Engineer: The target is a ribbon-helix-helix protein of the CopG family: MVKKMMLSTKQKQIFTIAILLSSGKQVSATVILNEVGCSIASLSRYLRDLRETYNVTIKYSKSNHSYQLTDFGRLTPFEINQMKQSISKAKELTSYKIISLTKTSKVSISISLSKLALLKLESTAKEMKVSRSHLIETLINSM

The starting minibinder is: PPPTEREFFRGLRQAVREAMRALRYSDDPERTVRRVFKKYGRRTGAPRLFAALASVFLILLNQ

In silico complex, binder last:
Amino acid sequence: MVKKMMLSTKQKQIFTIAILLSSGKQVSATVILNEVGCSIASLSRYLRDLRETYNVTIKYSKSNHSYQLTDFGRLTPFEINQMKQSISKAKELTSYKIISLTKTSKVSISISLSKLALLKLESTAKEMKVSRSHLIETLINSM
Amino acid sequence: PPPTEREFFRGLRQAVREAMRALRYSDDPERTVRRVFKKYGRRTGAPRLFAALASVFLILLNQ
Repeated sequence: MVKKMMLSTKQKQIFTIAILLSSGKQVSATVILNEVGCSIASLSRYLRDLRETYNVTIKYSKSNHSYQLTDFGRLTPFEINQMKQSISKAKELTSYKIISLTKTSKVSISISLSKLALLKLESTAKEMKVSRSHLIETLINSM
Repeated sequence: PPPTEREFFRGLRQAVREAMRALRYSDDPERTVRRVFKKYGRRTGAPRLFAALASVFLILLNQ
């Protein structure tokens, strides 16, 4: 089943937290929230999930506003590597960046599209024998 | 016969402009965009292409 091979958003976020803490060093709450893209309430729930799943100890430093993995429990280097690989495969399957072509008076941009949207853009470009950049530029400029 | 490149892009610009106007007062943006793109896809002679581009346009609107 294709859905069984995809990471959920929650799984991606939990794995990102584990990877950030995997050094065993203190990591500021701000860095974690920015890298993960979640609320502080969600972070608290994800840390609880990590503690329950991997039997880890995560210490909070009030003075440094940071988290530190002090006991790795079942969170081995092998598990961390598997998490990293899972995130890399999900990135390859879920979004693409497109760089618009520029003329001397224009600015290059990058956009992210889902894999399905990119396929629809590419098939349209092929059928009409035009560039993907021209299609995107037309959509944006006509807004 | 299929549209020329000029006819295709004229229709596409018209669809986007009309969709943006309709979205101002819409309570269902996806339905609104798909309806407008379907209209201009039929008018332009490229209904499947406009249906596909409605999906791309909706993603661009959310970025």

All structures and binding outcomes here are computed, not measured.

What's the binding verdict on the binder edit p.Phe57Ile?

Analyst: Unfavorable: weaker predicted binding. Phe57, on binder helix 3, rests against target Leu139 and Met143, and the smaller isoleucine may cover them poorly. This candidate has no reliable pose to confirm that. The starting design stays the current lead.

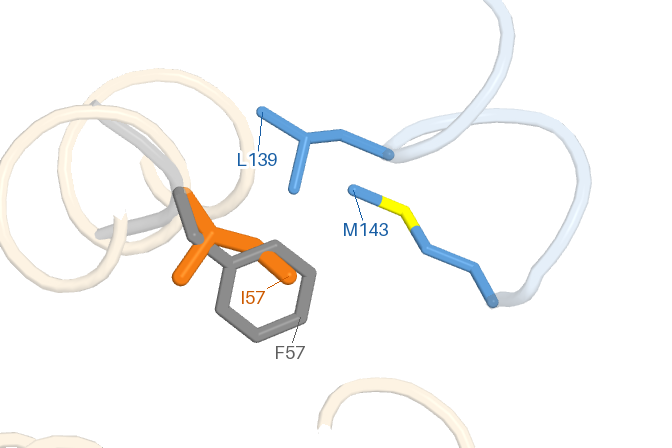
The p.Phe57Ile candidate is overlaid on the earlier pose, with the old side chain gray, the new one orange, and target Leu139 and Met143 blue. Only one of the repeated predictions is pictured each time, with dashes for its possible hydrogen bonds; the text goes by what most predictions agree on, which may be fewer bonds.

Engineer: Is binding preserved with p.Glu5Lys?

Analyst: Preserved and greatly improved, in the prediction. On binder helix 1, Glu5 touches only target Val130. Lysine also reaches Met128 and Lys129 and hydrogen-bonds to the Lys129 backbone, probably helped by its length and its ability to donate hydrogen bonds. Binder Leu60 also gains target Ile111. This becomes the current lead.

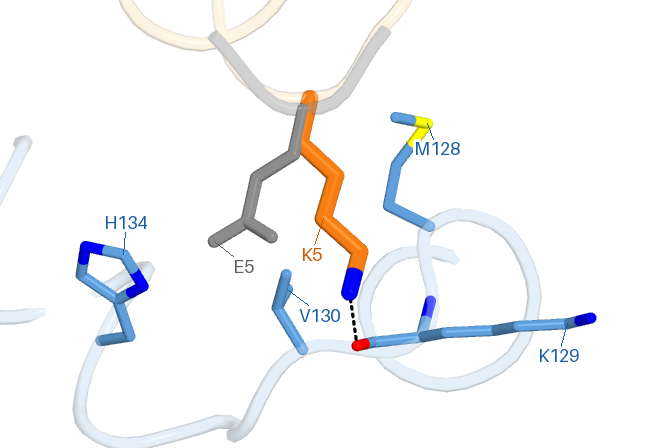
The p.Glu5Lys edit is shown with target Met128, Lys129, Val130 and His134.

Engineer: Does p.Asn62Trp make the binder less effective?

Analyst: Yes, it is predicted to be less effective, so Asn62 stays. Neither side chain at this helix 3 position keeps a consistent hold on the target, and the contacts don't explain the decline.

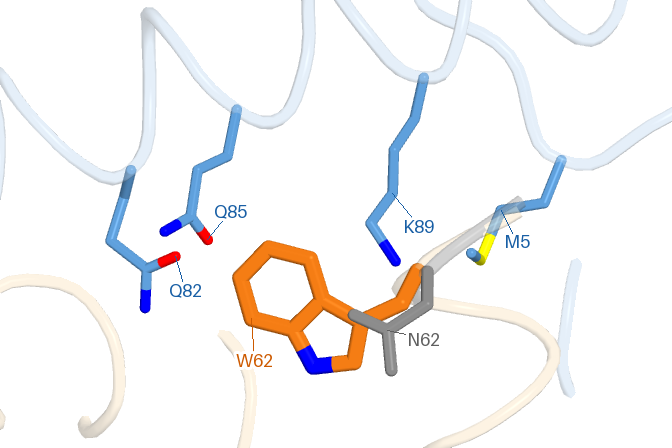
The p.Asn62Trp edit is overlaid in the candidate's pose, with target Met5, Gln82, Gln85 and Lys89.

Engineer: What's the verdict on p.Val16Ile?

Analyst: Unfavorable: much weaker predicted binding. Both side chains reach from helix 1 to target Leu139, Ser142 and Met143. Binder Ile59 gains target Ala117, but binder Arg13 and Arg17 lose target Ser142, and binder Phe37 loses target Leu139. The extra carbon may disturb a close fit, and Val16 is retained.

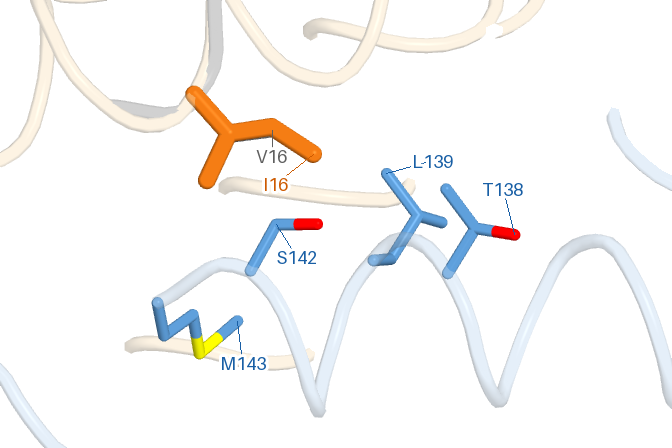
The p.Val16Ile edit is overlaid in the candidate's pose, with target Thr138, Leu139, Ser142 and Met143.

Engineer: Does binding hold up with p.Lys5Tyr?

Analyst: No, modelled binding is reduced. Tyrosine keeps target Val130 and forms a hydrogen bond to His134, but gives up Met128 and Lys129, including the backbone bond. The rigid ring seems a poor substitute for flexible lysine, which stays.

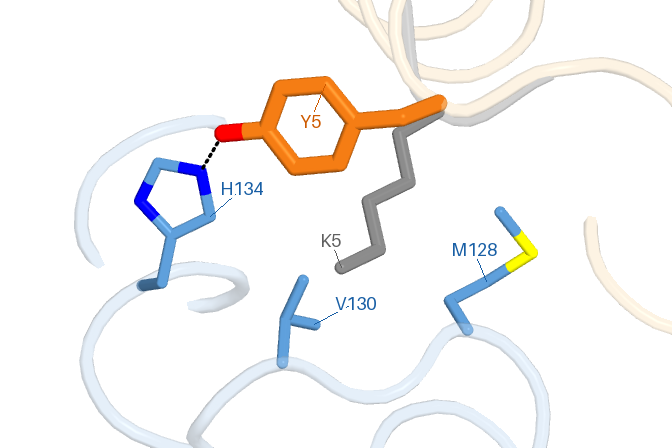
The p.Lys5Tyr edit is overlaid in the candidate's pose, with target Met128, Val130 and His134.

Engineer: Is the binder less effective with p.Phe37Leu?

Analyst: No, it is predicted to be about equally effective. Phe37 reaches target Leu139 from helix 2, while leucine makes no lasting contact. Binder Val16 and Phe57 also lose that target residue, and binder Arg13 loses target Ser142. Why these losses cost so little is unclear. The current lead keeps Phe37.

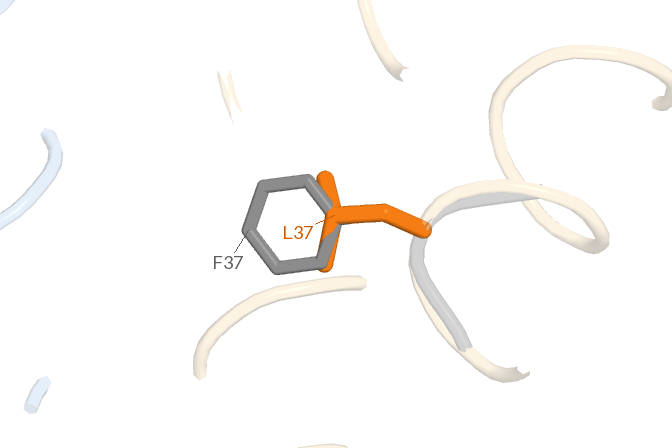
The p.Phe37Leu edit is overlaid in the candidate's pose, with no target residue near enough to draw.

Engineer: What's the binding verdict on p.Phe9Tyr?

Analyst: Unfavorable: far weaker computed binding. Phe9, on helix 1, nestles among target Val130, His134, Leu135 and Thr138. The candidate cannot be placed with confidence, but the added hydroxyl plausibly lacks room or a hydrogen-bond partner. Phe9 stays.

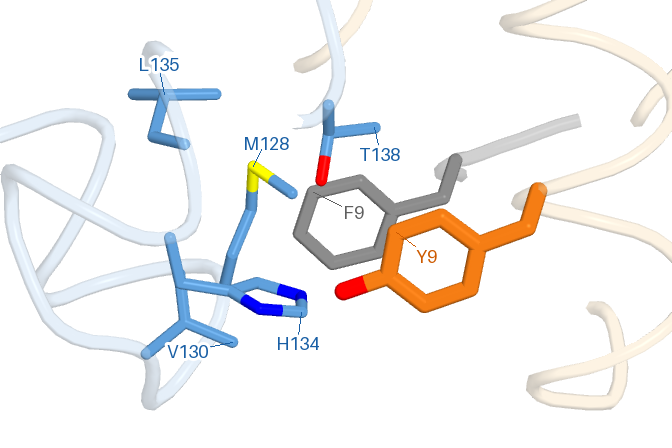
The p.Phe9Tyr edit is shown with target Val130, His134, Leu135 and Thr138.

Engineer: Is binding preserved in the p.Gln63Phe candidate?

Analyst: No, it is predicted to fall sharply. Gln63, at the binder's tail, touches target Ser112 and hydrogen-bonds to its backbone. The phenyl ring cannot make that bond and lies against target Ile111 instead. Binder Leu60 loses that same residue, and binder Arg17 loses target Ser142. The polar anchor appears useful and is kept.

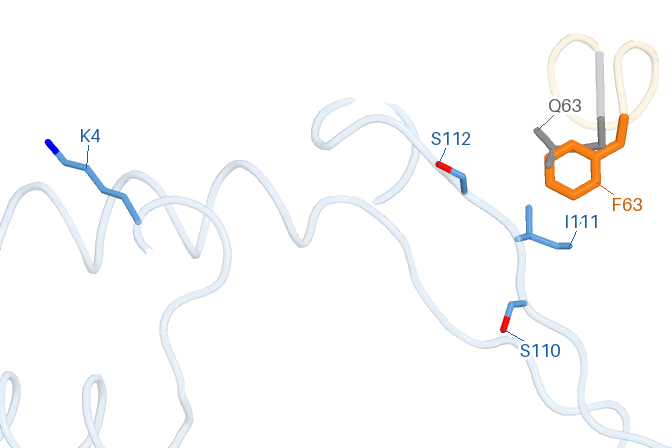
The p.Gln63Phe edit is shown with target Lys4, Ser110, Ile111 and Ser112.

Engineer: Does p.Val56Trp render the binder less effective?

Analyst: Yes, far less effective by prediction. Val56, on helix 3, fits against target Ala117, Leu121 and Leu139. Tryptophan is probably too bulky for this hydrophobic spot, though no trustworthy pose emerges. The current lead stands.

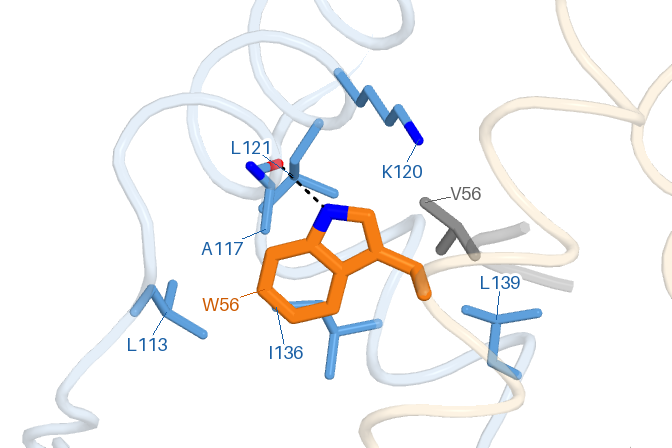
The p.Val56Trp edit is shown with target residues including Ala117, Leu121 and Leu139.

Engineer: What's the verdict on p.Phe8Tyr?

Analyst: Unfavorable: binding is expected to be much weaker. Phe8, on helix 1, lies against target Met128 and Leu135. Burying a hydroxyl between these nonpolar side chains could be costly, although the candidate's placement is uncertain. Phe8 remains.

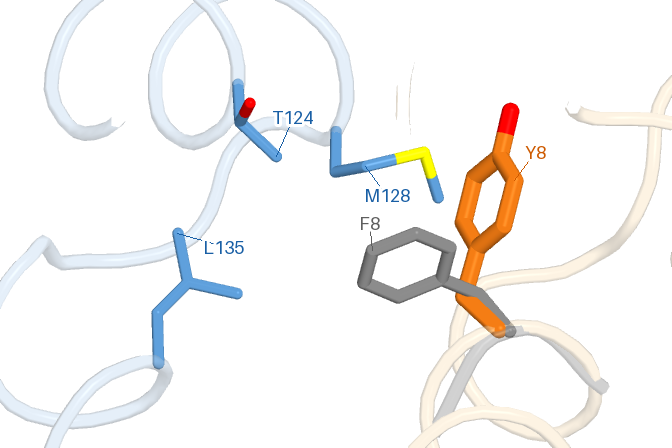
The p.Phe8Tyr candidate is overlaid on the earlier pose, with target Thr124, Met128 and Leu135.

Engineer: Is binding preserved with p.Ala52Asn?

Analyst: Preserved and improved, according to the prediction. Both residues meet target Lys120 from helix 3, so the contacts don't explain the gain. A polar amide may simply be a better neighbor for a charged lysine. Asn52 joins Lys5 in the current lead.

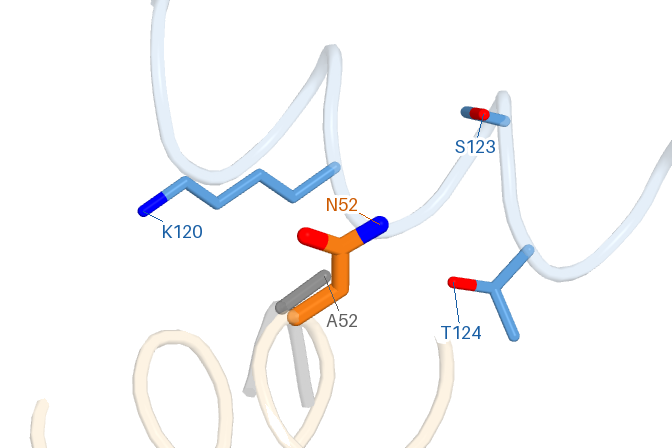
The p.Ala52Asn edit is shown with target Lys120, Ser123 and Thr124.

Engineer: Does p.Ile59Glu make the binder less effective?

Analyst: No, it is predicted to be more effective. On helix 3, Ile59 leans on target Leu113. Glutamate instead touches target Ala117 and hydrogen-bonds to both the side chain and backbone of Ser114, suggesting that this spot suits a hydrogen-bond acceptor. Binder Gln63 also picks up target Ile111. The edit is carried forward.

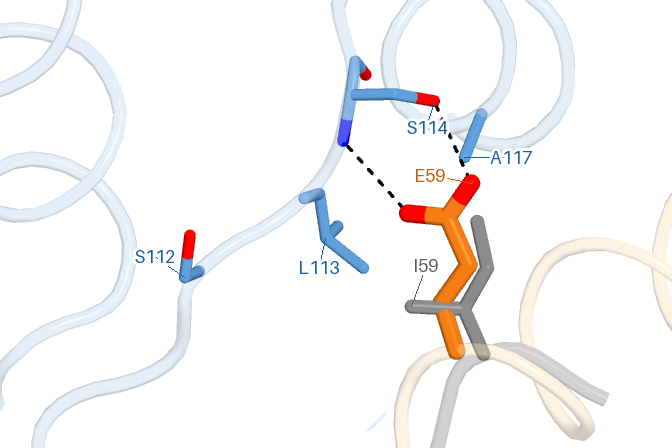
The p.Ile59Glu edit is shown with target Ser112, Leu113, Ser114 and Ala117.

Engineer: What's the binding verdict on p.Val56Arg?

Analyst: Unfavorable: far weaker predicted binding, without a dependable pose. Arginine would bring bulk and charge to where valine meets target Ala117, Leu121 and Leu139. Together with the tryptophan result, this suggests a need for something compact and nonpolar. Val56 stays.

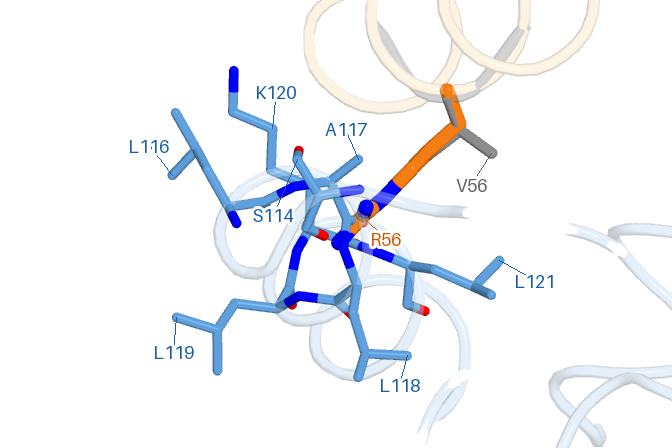
The p.Val56Arg candidate is overlaid on the earlier pose, with target residues including Ala117, Lys120 and Leu121.

Engineer: Does binding hold up with p.Phe9Ile?

Analyst: Yes, predicted binding is essentially preserved. Isoleucine keeps target His134 but loses Val130, Leu135 and Thr138. Nearby residues may compensate: binder Leu53 takes up target Leu135, while binder Phe8 trades it for target Thr124. Position 9 seems to tolerate a smaller hydrophobe better than tyrosine's hydroxyl. The current lead keeps Phe9.

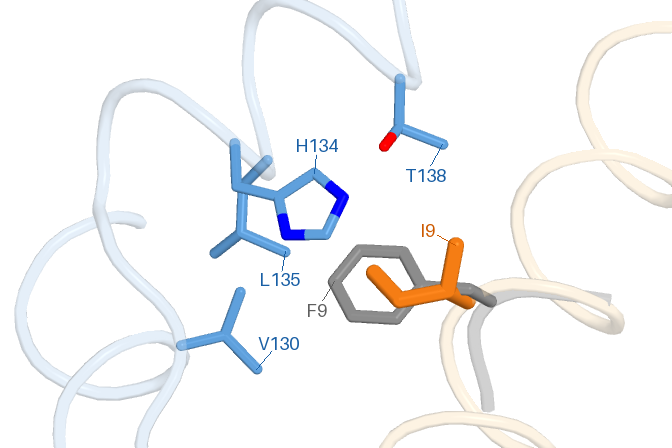
The p.Phe9Ile edit is shown with target Val130, His134, Leu135 and Thr138.

Engineer: Is the binder less effective with p.Glu59Phe?

Analyst: Yes, much less effective, as modelled. The ring spreads over target Ser112, Leu113, Ser114 and Ala117, but the hydrogen bonds to Ser114 disappear. Binder Gln63 also loses target Ile111 and Ser112, backbone bond included. Broader packing apparently cannot replace these polar links, so Glu59 remains.

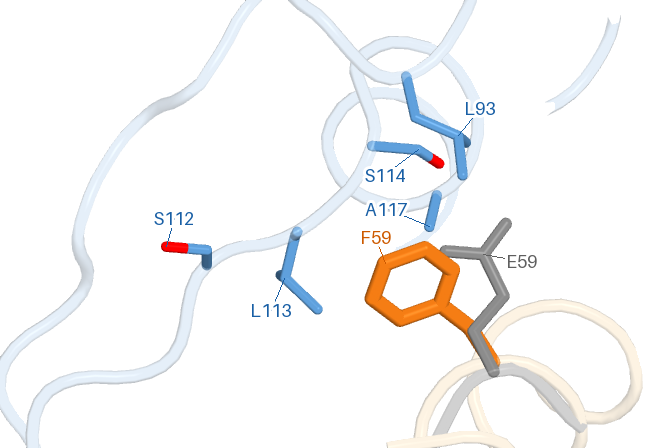
The p.Glu59Phe edit is overlaid in the candidate's pose, with target Ser112, Leu113, Ser114 and Ala117.

Engineer: What's the verdict on p.Arg13Lys?

Analyst: Indifferent: no real change in predicted binding. Arg13, on helix 1, only grazes target Thr138 and Ser142. Lysine settles against Thr138, while binder Gln63 loses its packing against target Ser112. Swapping one positive side chain for another probably matters little at this marginal contact. Arg13 stays.

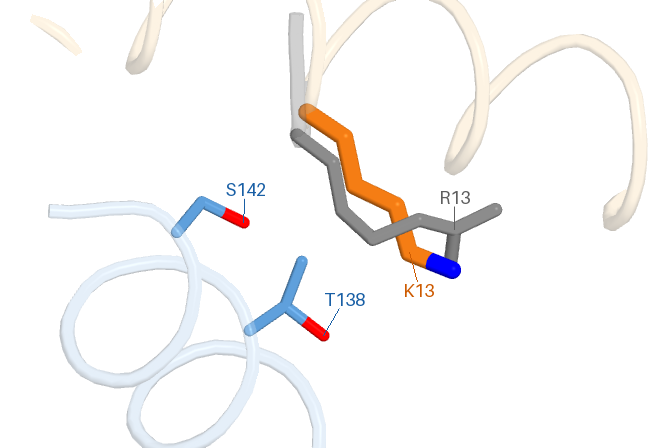
The p.Arg13Lys edit is shown with target Thr138 and Ser142.

Engineer: Which candidate is best overall?

Analyst: The one combining p.Glu5Lys, p.Ala52Asn and p.Ile59Glu. It is predicted to bind far better than the start, with a confidently modelled interface: PPPTKREFFRGLRQAVREAMRALRYSDDPERTVRRVFKKYGRRTGAPRLFANLASVFLELLNQ

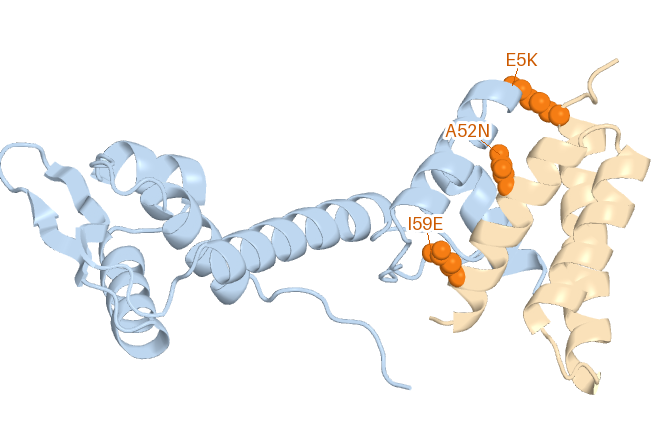
The final complex shows the target in pale blue and the binder in pale orange, with binder Lys5, Asn52 and Glu59 as orange spheres.

Engineer: What does this target want from a binder?

Analyst: The predictions favor a closely fitted hydrophobic center, built mainly from binder helices 1 and 3. That means phenylalanine at 8 against target Met128 and Leu135, valine at 16 and phenylalanine at 57 against target Leu139 and Met143, and valine at 56 against target Ala117, Leu121 and Leu139. Position 9 accepts phenylalanine or isoleucine. Binder Leu12, Met20, Leu49, Leu53, Leu60 and Leu61 complete this surface, and Ser55 hydrogen-bonds to target Lys120, though no edit tests these positions.

Around that center, they favor polar binder side chains: Lys5 bonding to the target's Lys129 backbone, Asn52 beside target Lys120, Glu59 bonding to target Ser114, and Gln63 bonding to the target's Ser112 backbone. Binder positions 13 and 37 tolerate the conservative swaps tried.

The predictions disfavor tyrosine at 8 or 9, isoleucine at 16 or 57, large side chains at 56, tryptophan at 62, and aromatic rings in place of the hydrogen-bonding residues at 5, 59 and 63.